# Minibinder interface with a Bacteroidales DUF4230 protein

## Starting design

The starting design is a 93-residue minibinder that sits against a DUF4230 domain-containing protein from a Bacteroidales bacterium. All structures and binding effects here are computed, and none is measured.

Target sequence: MKINVPLTEKSFLLKYNGYIKAGVDFESMKVDVSGKDIHISLPRARILDTMIDEKSIKVYNESINAFNPLTIADYNKAIMKEKENMVSGAISQGILKDASKQAEMVLTAIMKDMGFENIKITQEIKIPQPQ

Starting binder: DEDEDERRRLLTRALVKLLKALGYDDAYVLFALVYEPEEDEEDEDEDEDEDEDEGRRRLRYQRVARGERPPRDPEEAREAIEAFREFLAELLR

In silico complex, binder last:
Amino acid sequence: MKINVPLTEKSFLLKYNGYIKAGVDFESMKVDVSGKDIHISLPRARILDTMIDEKSIKVYNESINAFNPLTIADYNKAIMKEKENMVSGAISQGILKDASKQAEMVLTAIMKDMGFENIKITQEIKIPQPQ
Amino acid sequence: DEDEDERRRLLTRALVKLLKALGYDDAYVLFALVYEPEEDEEDEDEDEDEDEDEGRRRLRYQRVARGERPPRDPEEAREAIEAFREFLAELLR
């Protein structure tokens, strides 16, 4: 991947391994039980962690030279920007929807094992509220 | 009212304890980031204008894990299941 640093003529390519974790926090779910019916309202899925494996990072210099070397500040700025791009890309590819579906599948399987007959799992839609 | 809110909170806590004993601290999906050659997925008409780029590579998001984990201890999981069922019976009595 090619990364340009603003306000300079520096340009370099990063290759790296990383991961993005998205999920549903079960601590925030709401549960109602009536007989063999259970209704679980799940919070929205969110990004839980974004990691770049620093040991996997390789830098390929396309335009860095002795008069314009790559600084530690340039490197750190590029990594922070890349984490933002990772999150946006993963969301565009449906990671949050996948996380919600995973939560529903896990809970449904477990509730069936518990003997519930009617299992309803919904996602709670909340508009952020000011404190 | 207040009693129903308290019962709902107790039920959620009990379910969370069950899930943790079963190995689910949360429900998550993990995407790995992998550099792969750009795939054209063309049929047969992909020949030709081979670019000077000896193959484009791009970052792909590949699902590698989800929130399923084995229980830490099968006996602990069994006990948690039984405790949850007993809690439900008491709560719904």
């Amino acid at each position: 991947m090619k990364i340009n640093v603003p306000l300079t003529e520096k340009s370099f390519l990063l290759k790296y391994n990383g991961y993005i974790k998205a999920g549903v926090d079960f601590e925030s779910m709401k549960v109602d039980v009536s007989g063999k019916d259970i209704h679980i309202s799940l919070p929205r899925a969110r990004i839980l962690d974004t990691m770049i494996d620093e040991k996997s990072i390789k830098v390929y210099n396309e335009s860095i030279n002795a008069f314009n070397p790559l600084t530690i500040a340039d490197y750190n700025k590029a990594i922070m920007k890349e984490k933002e791009n990772m999150v946006s890309g993963a969301i565009s590819q449906g990671i949050l929807k996948d996380a919600s579906k995973q939560a529903e599948m896990v809970l449904t399987a477990i509730m069936k094992d518990m003997g519930f007959e009617n299992i309803k799992i919904t996602q709670e839609i909340k508009i952020p509220q000011p404190q | 009212d207040e009693d129903e809110d308290e019962r709902r909170r107790l039920l959620t806590r009990a379910l969370v304890k069950l899930l943790k004993a079963l190995g689910y601290d949360d429900a998550y999906v993990l995407f790995a980031l992998v550099y792969e050659p750009e795939e054209d997925e063309e049929d047969e008409d992909e020949d030709e204008d081979e670019d000077e780029d000896e193959g484009r590579r791009r970052l792909r998001y590949q699902r590698v894990a989800r929130g399923e984990r084995p229980p830490r201890d099968p006996e602990e999981a069994r006990e948690a299941i039984e405790a949850f069922r007993e809690f439900l019976a008491e709560l719904l009595r």

The binder's first strand pairs with the target's sheet through backbone hydrogen bonds to target Gly18, Ile20, Ala22 and Val24. Its two helices cover a hydrophobic patch that includes target Phe26, Met29, Leu107, Ile110 and Met114.

Each mutant is made from the parent sequence, meaning the best design so far. Residues belong to the binder unless labelled as the target's.

## The first strand and its flanking helices

Y28F/L30Q/A32E/L33Y alters the first strand, where Tyr28 and Leu30 touch target Lys21, Leu30 and Ala32 border target Tyr19, and Leu33 meets target Gly18 and Met86. Carrying these changes, the modelled complex appears more stable, and this becomes the parent sequence. Tyr33 packs against target Ile20, Met86 and Ala90 and hydrogen-bonds to the Met86 backbone. Its longer reach may help, though no change is tested alone.

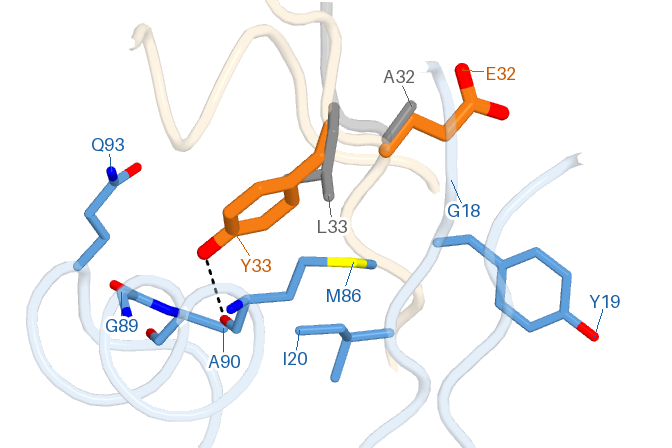
L33Y and A32E near target Tyr19, Ile20, Met86 and Ala90, with old side chains gray, new ones orange and target residues blue. Throughout, dashed lines are the polar contacts of just the one model drawn; the text follows the consensus of the predictions, so the two can differ.

L18Y/K20N/D25F replaces Leu18, which grazes target Ile110 and Met114, Lys20, which forms a salt bridge with target Glu27, and Asp25, beside target Phe26. The predicted affinity trails far behind the parent's. No reliable pose emerges, so the cause is unclear.

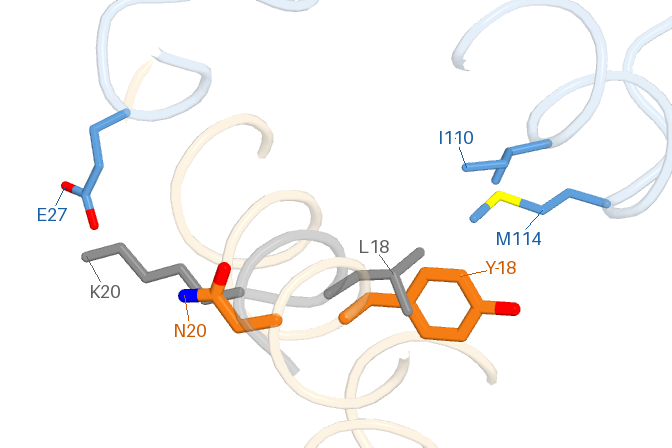
L18Y and K20N with target Glu27, Ile110 and Met114.

K20S/V64S/R66K/F84Y changes the same lysine, the noncontacting Val64, Arg66 on target Gln102, and Phe84 on target Met114. Predicted engagement of the target wanes. Tyr84 keeps its contact, but Ser20 and Lys66 lose theirs, which may explain the decline.

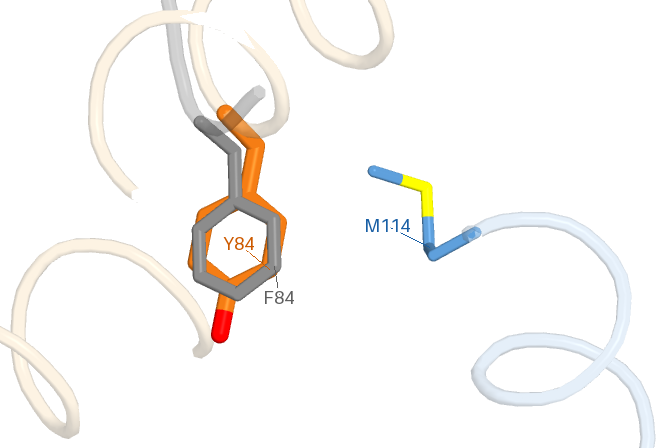
F84Y with target Met114.

In D26I/V34W/L92N, Asp26 lies near target Val24 and Leu48, Val34 brushes target Asn17, and Leu92 rests on target Val33. This mutant is expected to lower affinity. Ile26 and Trp34 pack more closely, but polar Asn92 leaves the target, perhaps costing more than they add.

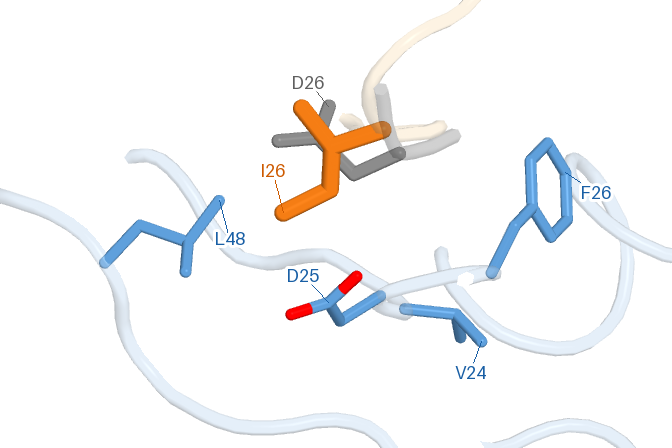
D26I with target Val24, Asp25, Phe26 and Leu48.

Consider L11Y/V16T/E32D/R66K. Leu11 covers target Val31 and Val33, Val16 touches target Glu27, Glu32 skims target Tyr19, and Arg66 meets target Gln102. Predicted affinity is lowered. Lys66 again loses contact while the others keep their partners, so no clear cause stands out.

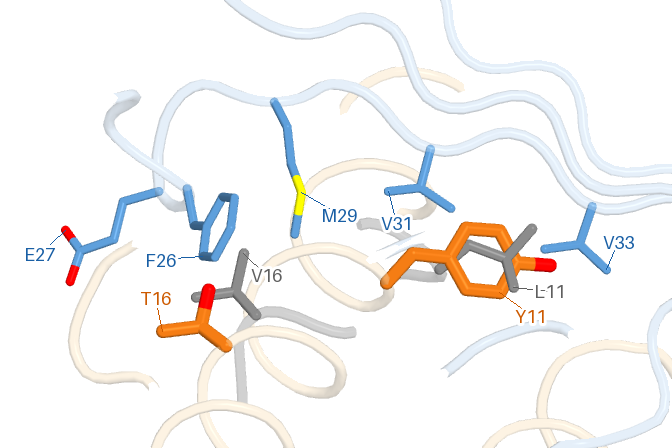
L11Y and V16T near target Glu27, Val31 and Val33.

## The sheet junction and nearby loops

V29Y/Y33G/Y35S/P37Y replaces Val29, Tyr33 and Tyr35, paired with target Ala22, Gly18 and Tyr16 respectively, and the free Pro37. Modelled binding is weaker than the parent's. The strand slides by two residues, pairing Tyr29 with target Ile20 and Tyr37 with target Phe12. Lost packing, including that of Tyr33 and of Tyr24 on target Ile110, may go uncompensated in this combination.

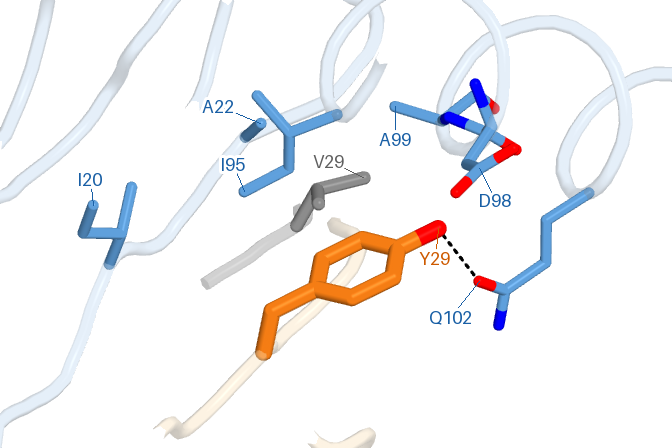
V29Y near target Ile20, Ile95 and Asp98, with the old binder laid onto the new pose.

V16A/D26E/F28G/P37V involves Val16 on target Glu27, Asp26 near target Val24, Phe28 on target Lys21, and Pro37 again. The modelled complex appears far less stable. The pose moves, Val37 pairs with target Tyr16, and Ala27 loses its backbone bond to target Val24. Glycine at 28 removes packing and probably loosens the strand.

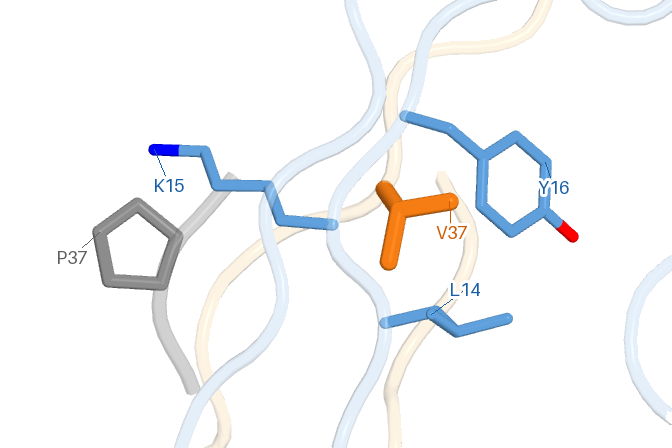
P37V by target Leu14, Lys15 and Tyr16, with the old binder laid onto the new pose.

L18V/R60F/R66F swaps Leu18, near target Ile110 and Met114, Arg60, which grazes target Gln93, and Arg66, on target Gln102. The computed affinity falls short of the parent's. Phe66 reaches target Phe26, Ala103 and Val106, while Ile81 loses target Met114. Added hydrophobic contact is apparently not enough.

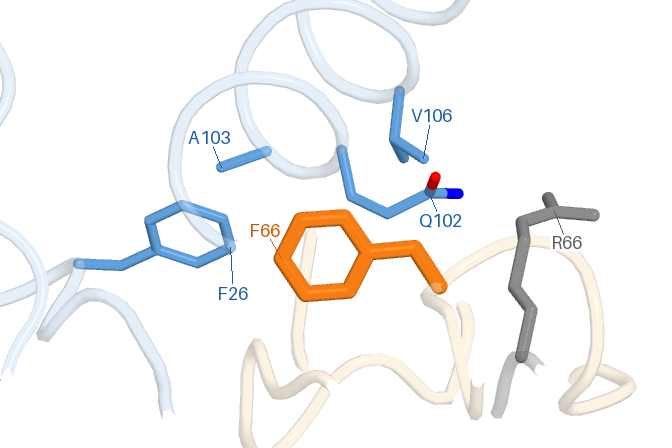
R66F near target Phe26, Ala103 and Val106, with the old binder laid onto the new pose.

## The helical face and its surroundings

R8E/T12V/L91Y changes Arg8, salt-bridged to target Asp32, Thr12, on target Met29, and Leu91, which has no steady partner. Predicted engagement intensifies, and the mutant becomes the parent sequence. Glu8 hydrogen-bonds to the backbone of target Val31, Val12 covers target Met29 and Val31, and Tyr91 just reaches target Val33. Valine's methyl in place of a hydroxyl plausibly suits this nonpolar spot.

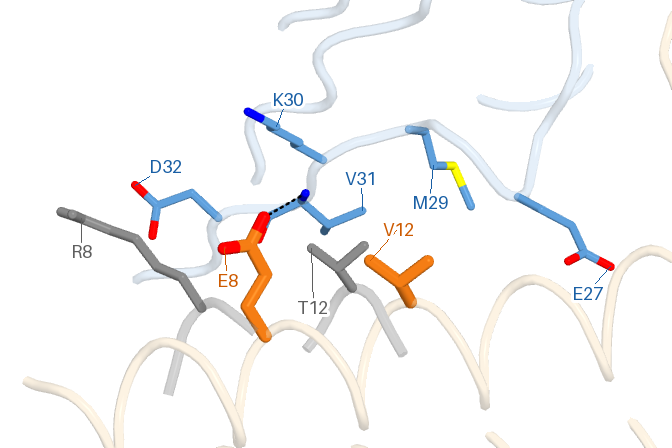
T12V and R8E near target Met29, Val31 and Asp32.

In L11F/V16S/Y35F/R57L, Leu11 covers target Val31 and Val33, Val16 covers target Phe26 and Glu27, Tyr35 lies on target Lys15 and Tyr16, and Arg57 skirts that lysine. The changes are expected to leave affinity about intact, so the parent stays. Phe11 adds target Ile38 while Ser16 and Phe35 give up packing, and these effects may cancel.

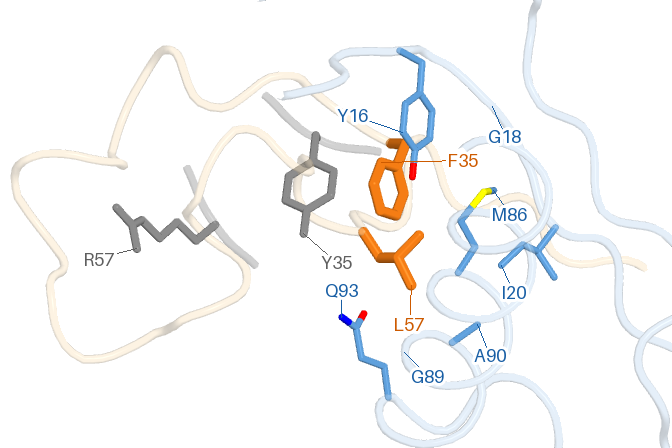
Y35F and R57L with target Tyr16 and Met86, the old binder laid onto the new pose.

Consider V12I/Y33G/Q62R. Val12 sits on target Met29 and Val31, Tyr33 on target Ile20 and Met86, and Gln62 near target Gln93. Predicted affinity is neither clearly raised nor lowered, and the parent is retained. Ile12 keeps valine's partners and Gly33 keeps the backbone bond to target Gly18, suggesting that the ring at 33 is dispensable here.

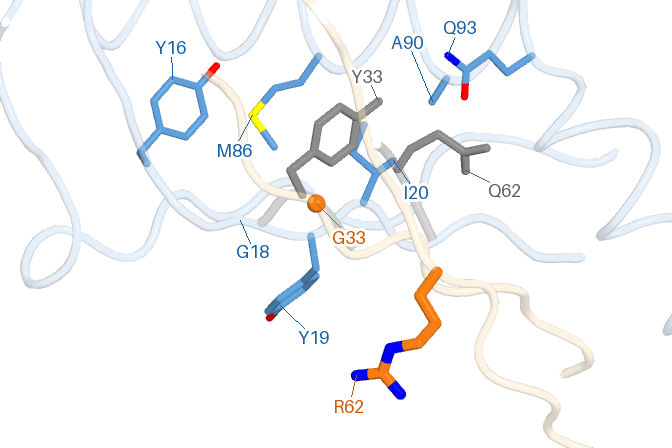
Y33G and Q62R near target Gly18, Ile20, Met86 and Gln93.

V16T/D26M/R66K/F84Y alters Val16 on target Phe26 and Glu27, Asp26 near target Leu48, Arg66 near target Gln102, and Phe84 on target Met114. Computed binding is far weaker, with no dependable pose to interpret. Each position has already been changed in an unfavorable mutant, but never alone.

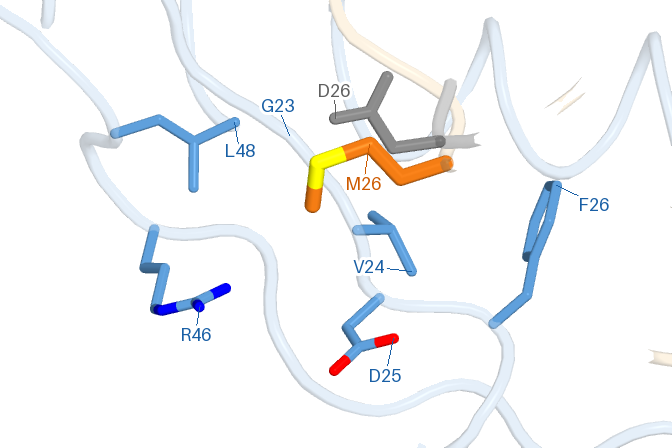
D26M near target Val24, Phe26 and Leu48.

D26I/R57K/Y91E replaces light contacts: Asp26 with target Val24, Arg57 with target Lys15, and Tyr91 with target Val33. The modelled complex appears much less stable. Lys57 meets target Tyr16, Glu91 makes no lasting contact, and Val29 loses target Ile95. These differences hardly explain so large a drop, though Asp26 might help shape its loop.

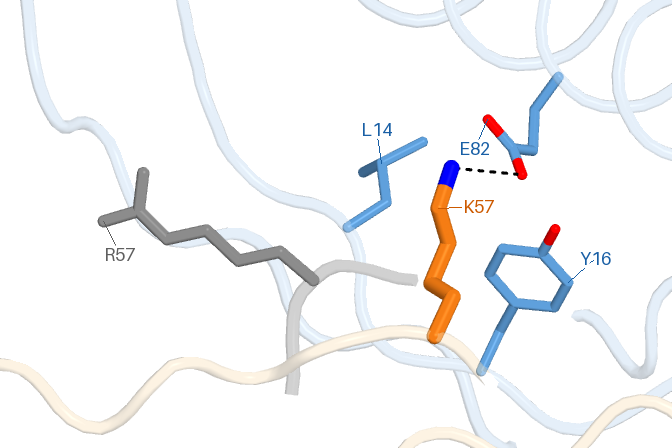
R57K with target Leu14, Tyr16 and Glu82, the old binder laid onto the new pose.

E8D/L15H/Q30Y/Y35K changes Glu8 on target Val31, Leu15 on target Met29 and Met111, Gln30 on target Tyr19, and Tyr35 on target Lys15 and Tyr16. The predicted affinity is far below the parent's, and the pose is uncertain. Polar histidine between methionines and lysine beside lysine are both plausible liabilities.

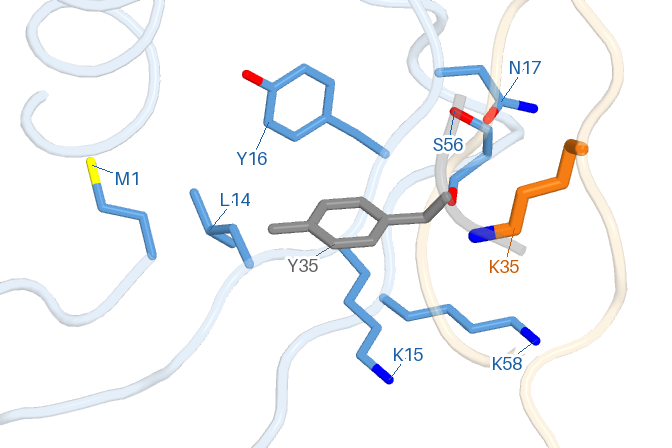
Y35K near target Lys15 and Tyr16, with the mutant laid onto the earlier design's pose.

## Strand side chains and the target's helices

In L11Y/L18V/F28Q, the old residues touch target Val31 and Val33, target Ile110 and Met114, and target Lys21, respectively. Predicted engagement wanes sharply. Without a trustworthy pose the reason stays open, although Gln28, like glycine earlier, removes a large hydrophobic side chain from the strand.

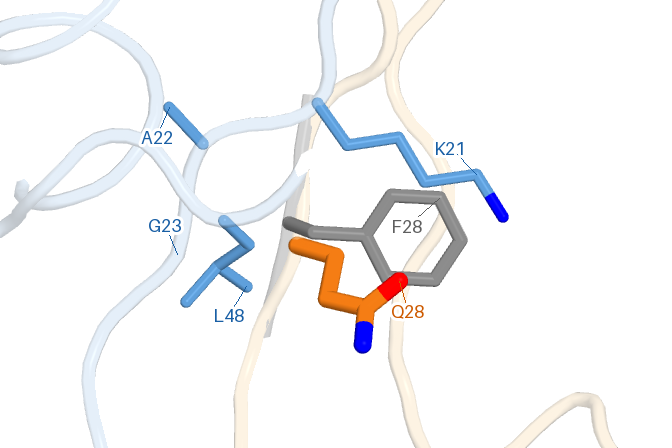
F28Q with target Lys21, Ala22, Gly23 and Leu48.

A27V/F28M/V29Y/Y61F changes Ala27 and Val29, paired with target Val24 and Ala22, Phe28 on target Lys21, and Tyr61, now out of contact. It is expected to raise affinity and becomes the parent sequence. The strand slides by two residues. Val27 takes over valine's former site by target Ala22, Ile95 and Ala99, Met28 covers target Tyr19 and Lys21, and Tyr29 pairs with target Ile20 and hydrogen-bonds to target Asp98. V29Y accompanied the same slide in a weaker mutant, so refilling the vacated site with valine may matter.

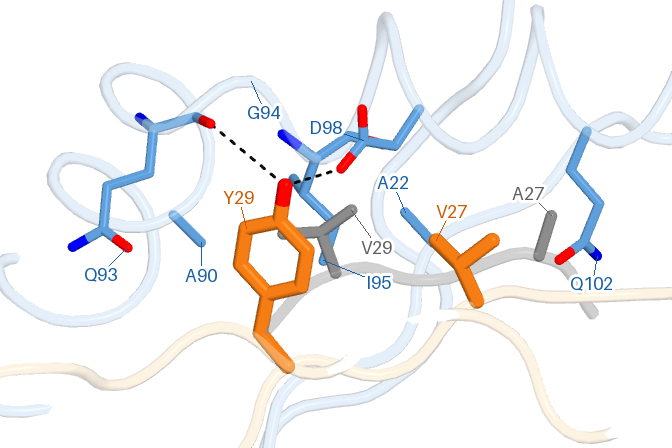
V29Y and A27V near target Ala22, Ile95 and Asp98, with the old binder laid onto the new pose.

Consider L18F/Y24R/L59I. Leu18 rests on target Ile110, Tyr24 contacts target Gln102 and Val106, and Leu59 is free. Predicted affinity is lowered. Phe18 adds target Met114 and Ile59 reaches target Met86, but Arg24 loses the hydrogen bond to target Gln102. Weaker strand packing against target Ala90 and Ile95 may contribute too.

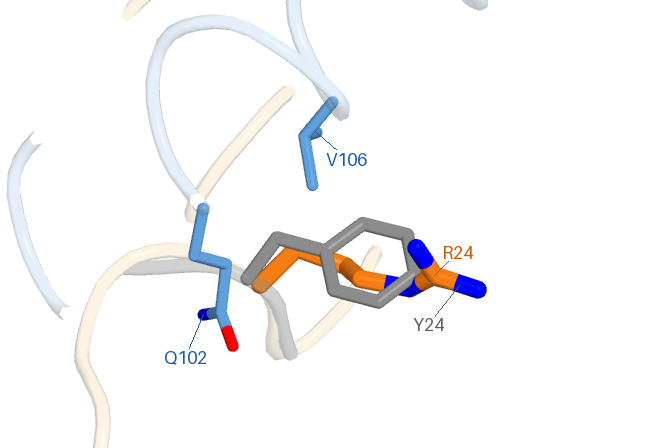
Y24R with target Gln102 and Val106.

F31V/Y33G/E36R replaces Phe31, on target Gly18, Tyr19 and Met86, Tyr33, now only grazing target Lys15 and Tyr16, and the noncontacting Glu36. Modelled binding is stronger, making this the parent sequence. Val31 keeps the same partners, Gly33 pairs with target Tyr16, and Tyr35 pairs with target Leu14. Arg36 packs on target Leu13 and forms a salt bridge with target Glu62. Smaller side chains probably let the shifted strand settle along more of the sheet.

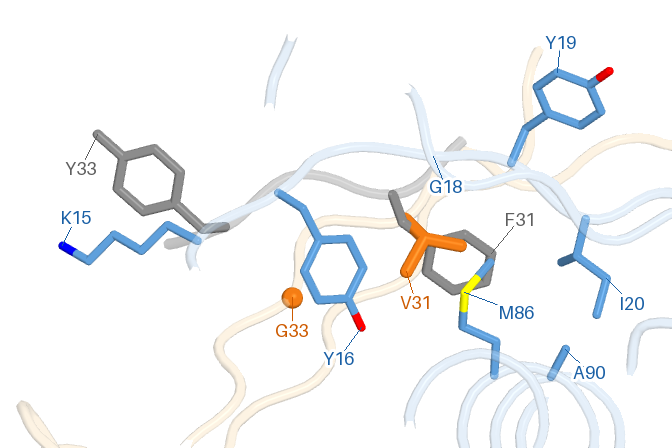
F31V and Y33G near target Tyr16, Gly18, Tyr19 and Met86.

V27F/R63Q/L88V changes Val27, among target Ala22, Ile95 and Ala99, Arg63, salt-bridged to target Asp98, and Leu88, on target Met114 and Phe116. The modelled complex appears about as stable, so the parent stays. Phe27 trades target Ile95 and Asp98 for target Ala103, Gln63 loses the salt bridge but still bonds to target Gln102, and Val88 keeps its partners. These sites seem to allow some latitude.

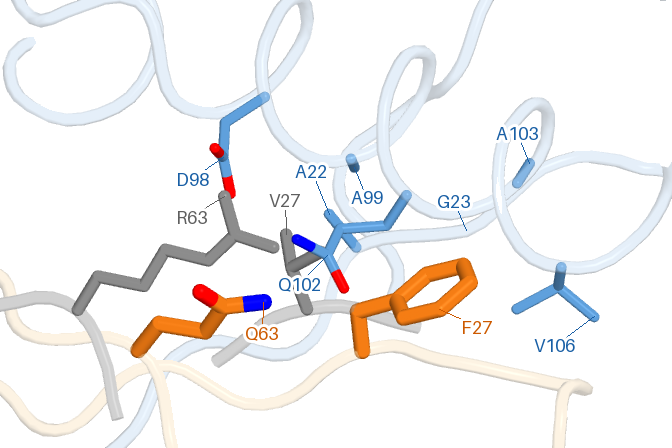
V27F and R63Q near target Ala22, Asp98, Gln102 and Ala103.

## The complete interface

The best design combines the four adopted mutants, ending with F31V/Y33G/E36R. It is predicted to bind far better than the starting design, and its modelled interface is well defined.

Final binder: DEDEDERERLLVRALVKLLKALGYDDVMYQVEGVYRPEEDEEDEDEDEDEDEDEGRRRLRFQRVARGERPPRDPEEAREAIEAFREFLAEYLR

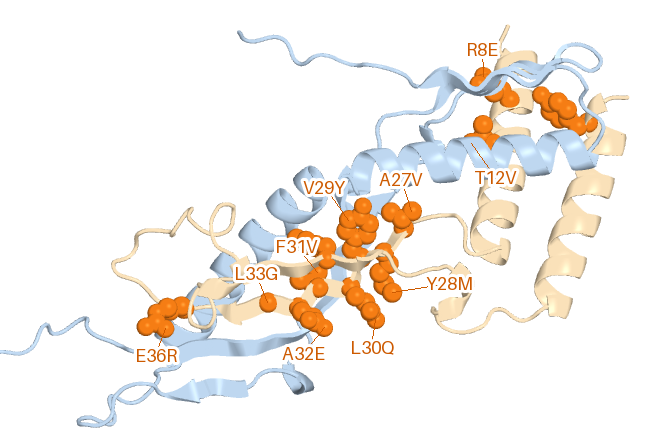
The final complex, with the target pale blue, the binder pale orange and side chains that differ from the start as orange spheres.

The predictions favor a long strand whose positions 27, 29, 31, 33 and 35 pair with target Ala22, Ile20, Gly18, Tyr16 and Leu14. In this register they favor hydrophobic residues at 27 and 28, tyrosine at 29 for packing and hydrogen bonding, small residues at 31 and 33, and an aromatic at 35. Arg36 complements target Glu62, whereas the salt bridge from Arg63 appears optional.

On the helices, they favor nonpolar side chains at 11, 12, 15, 18, 19, 84 and 88, covering target Phe26, Met29, Val31, Leu107, Ile110, Met111, Met114 and Phe116.

Mutants that replace Leu18, Tyr24, Asp26 or Arg66, or that introduce Tyr11, His15, Gly28, Gln28 or Tyr84, all have lower predicted affinity. These choices are best avoided, with the caveat that each was tested only alongside other changes.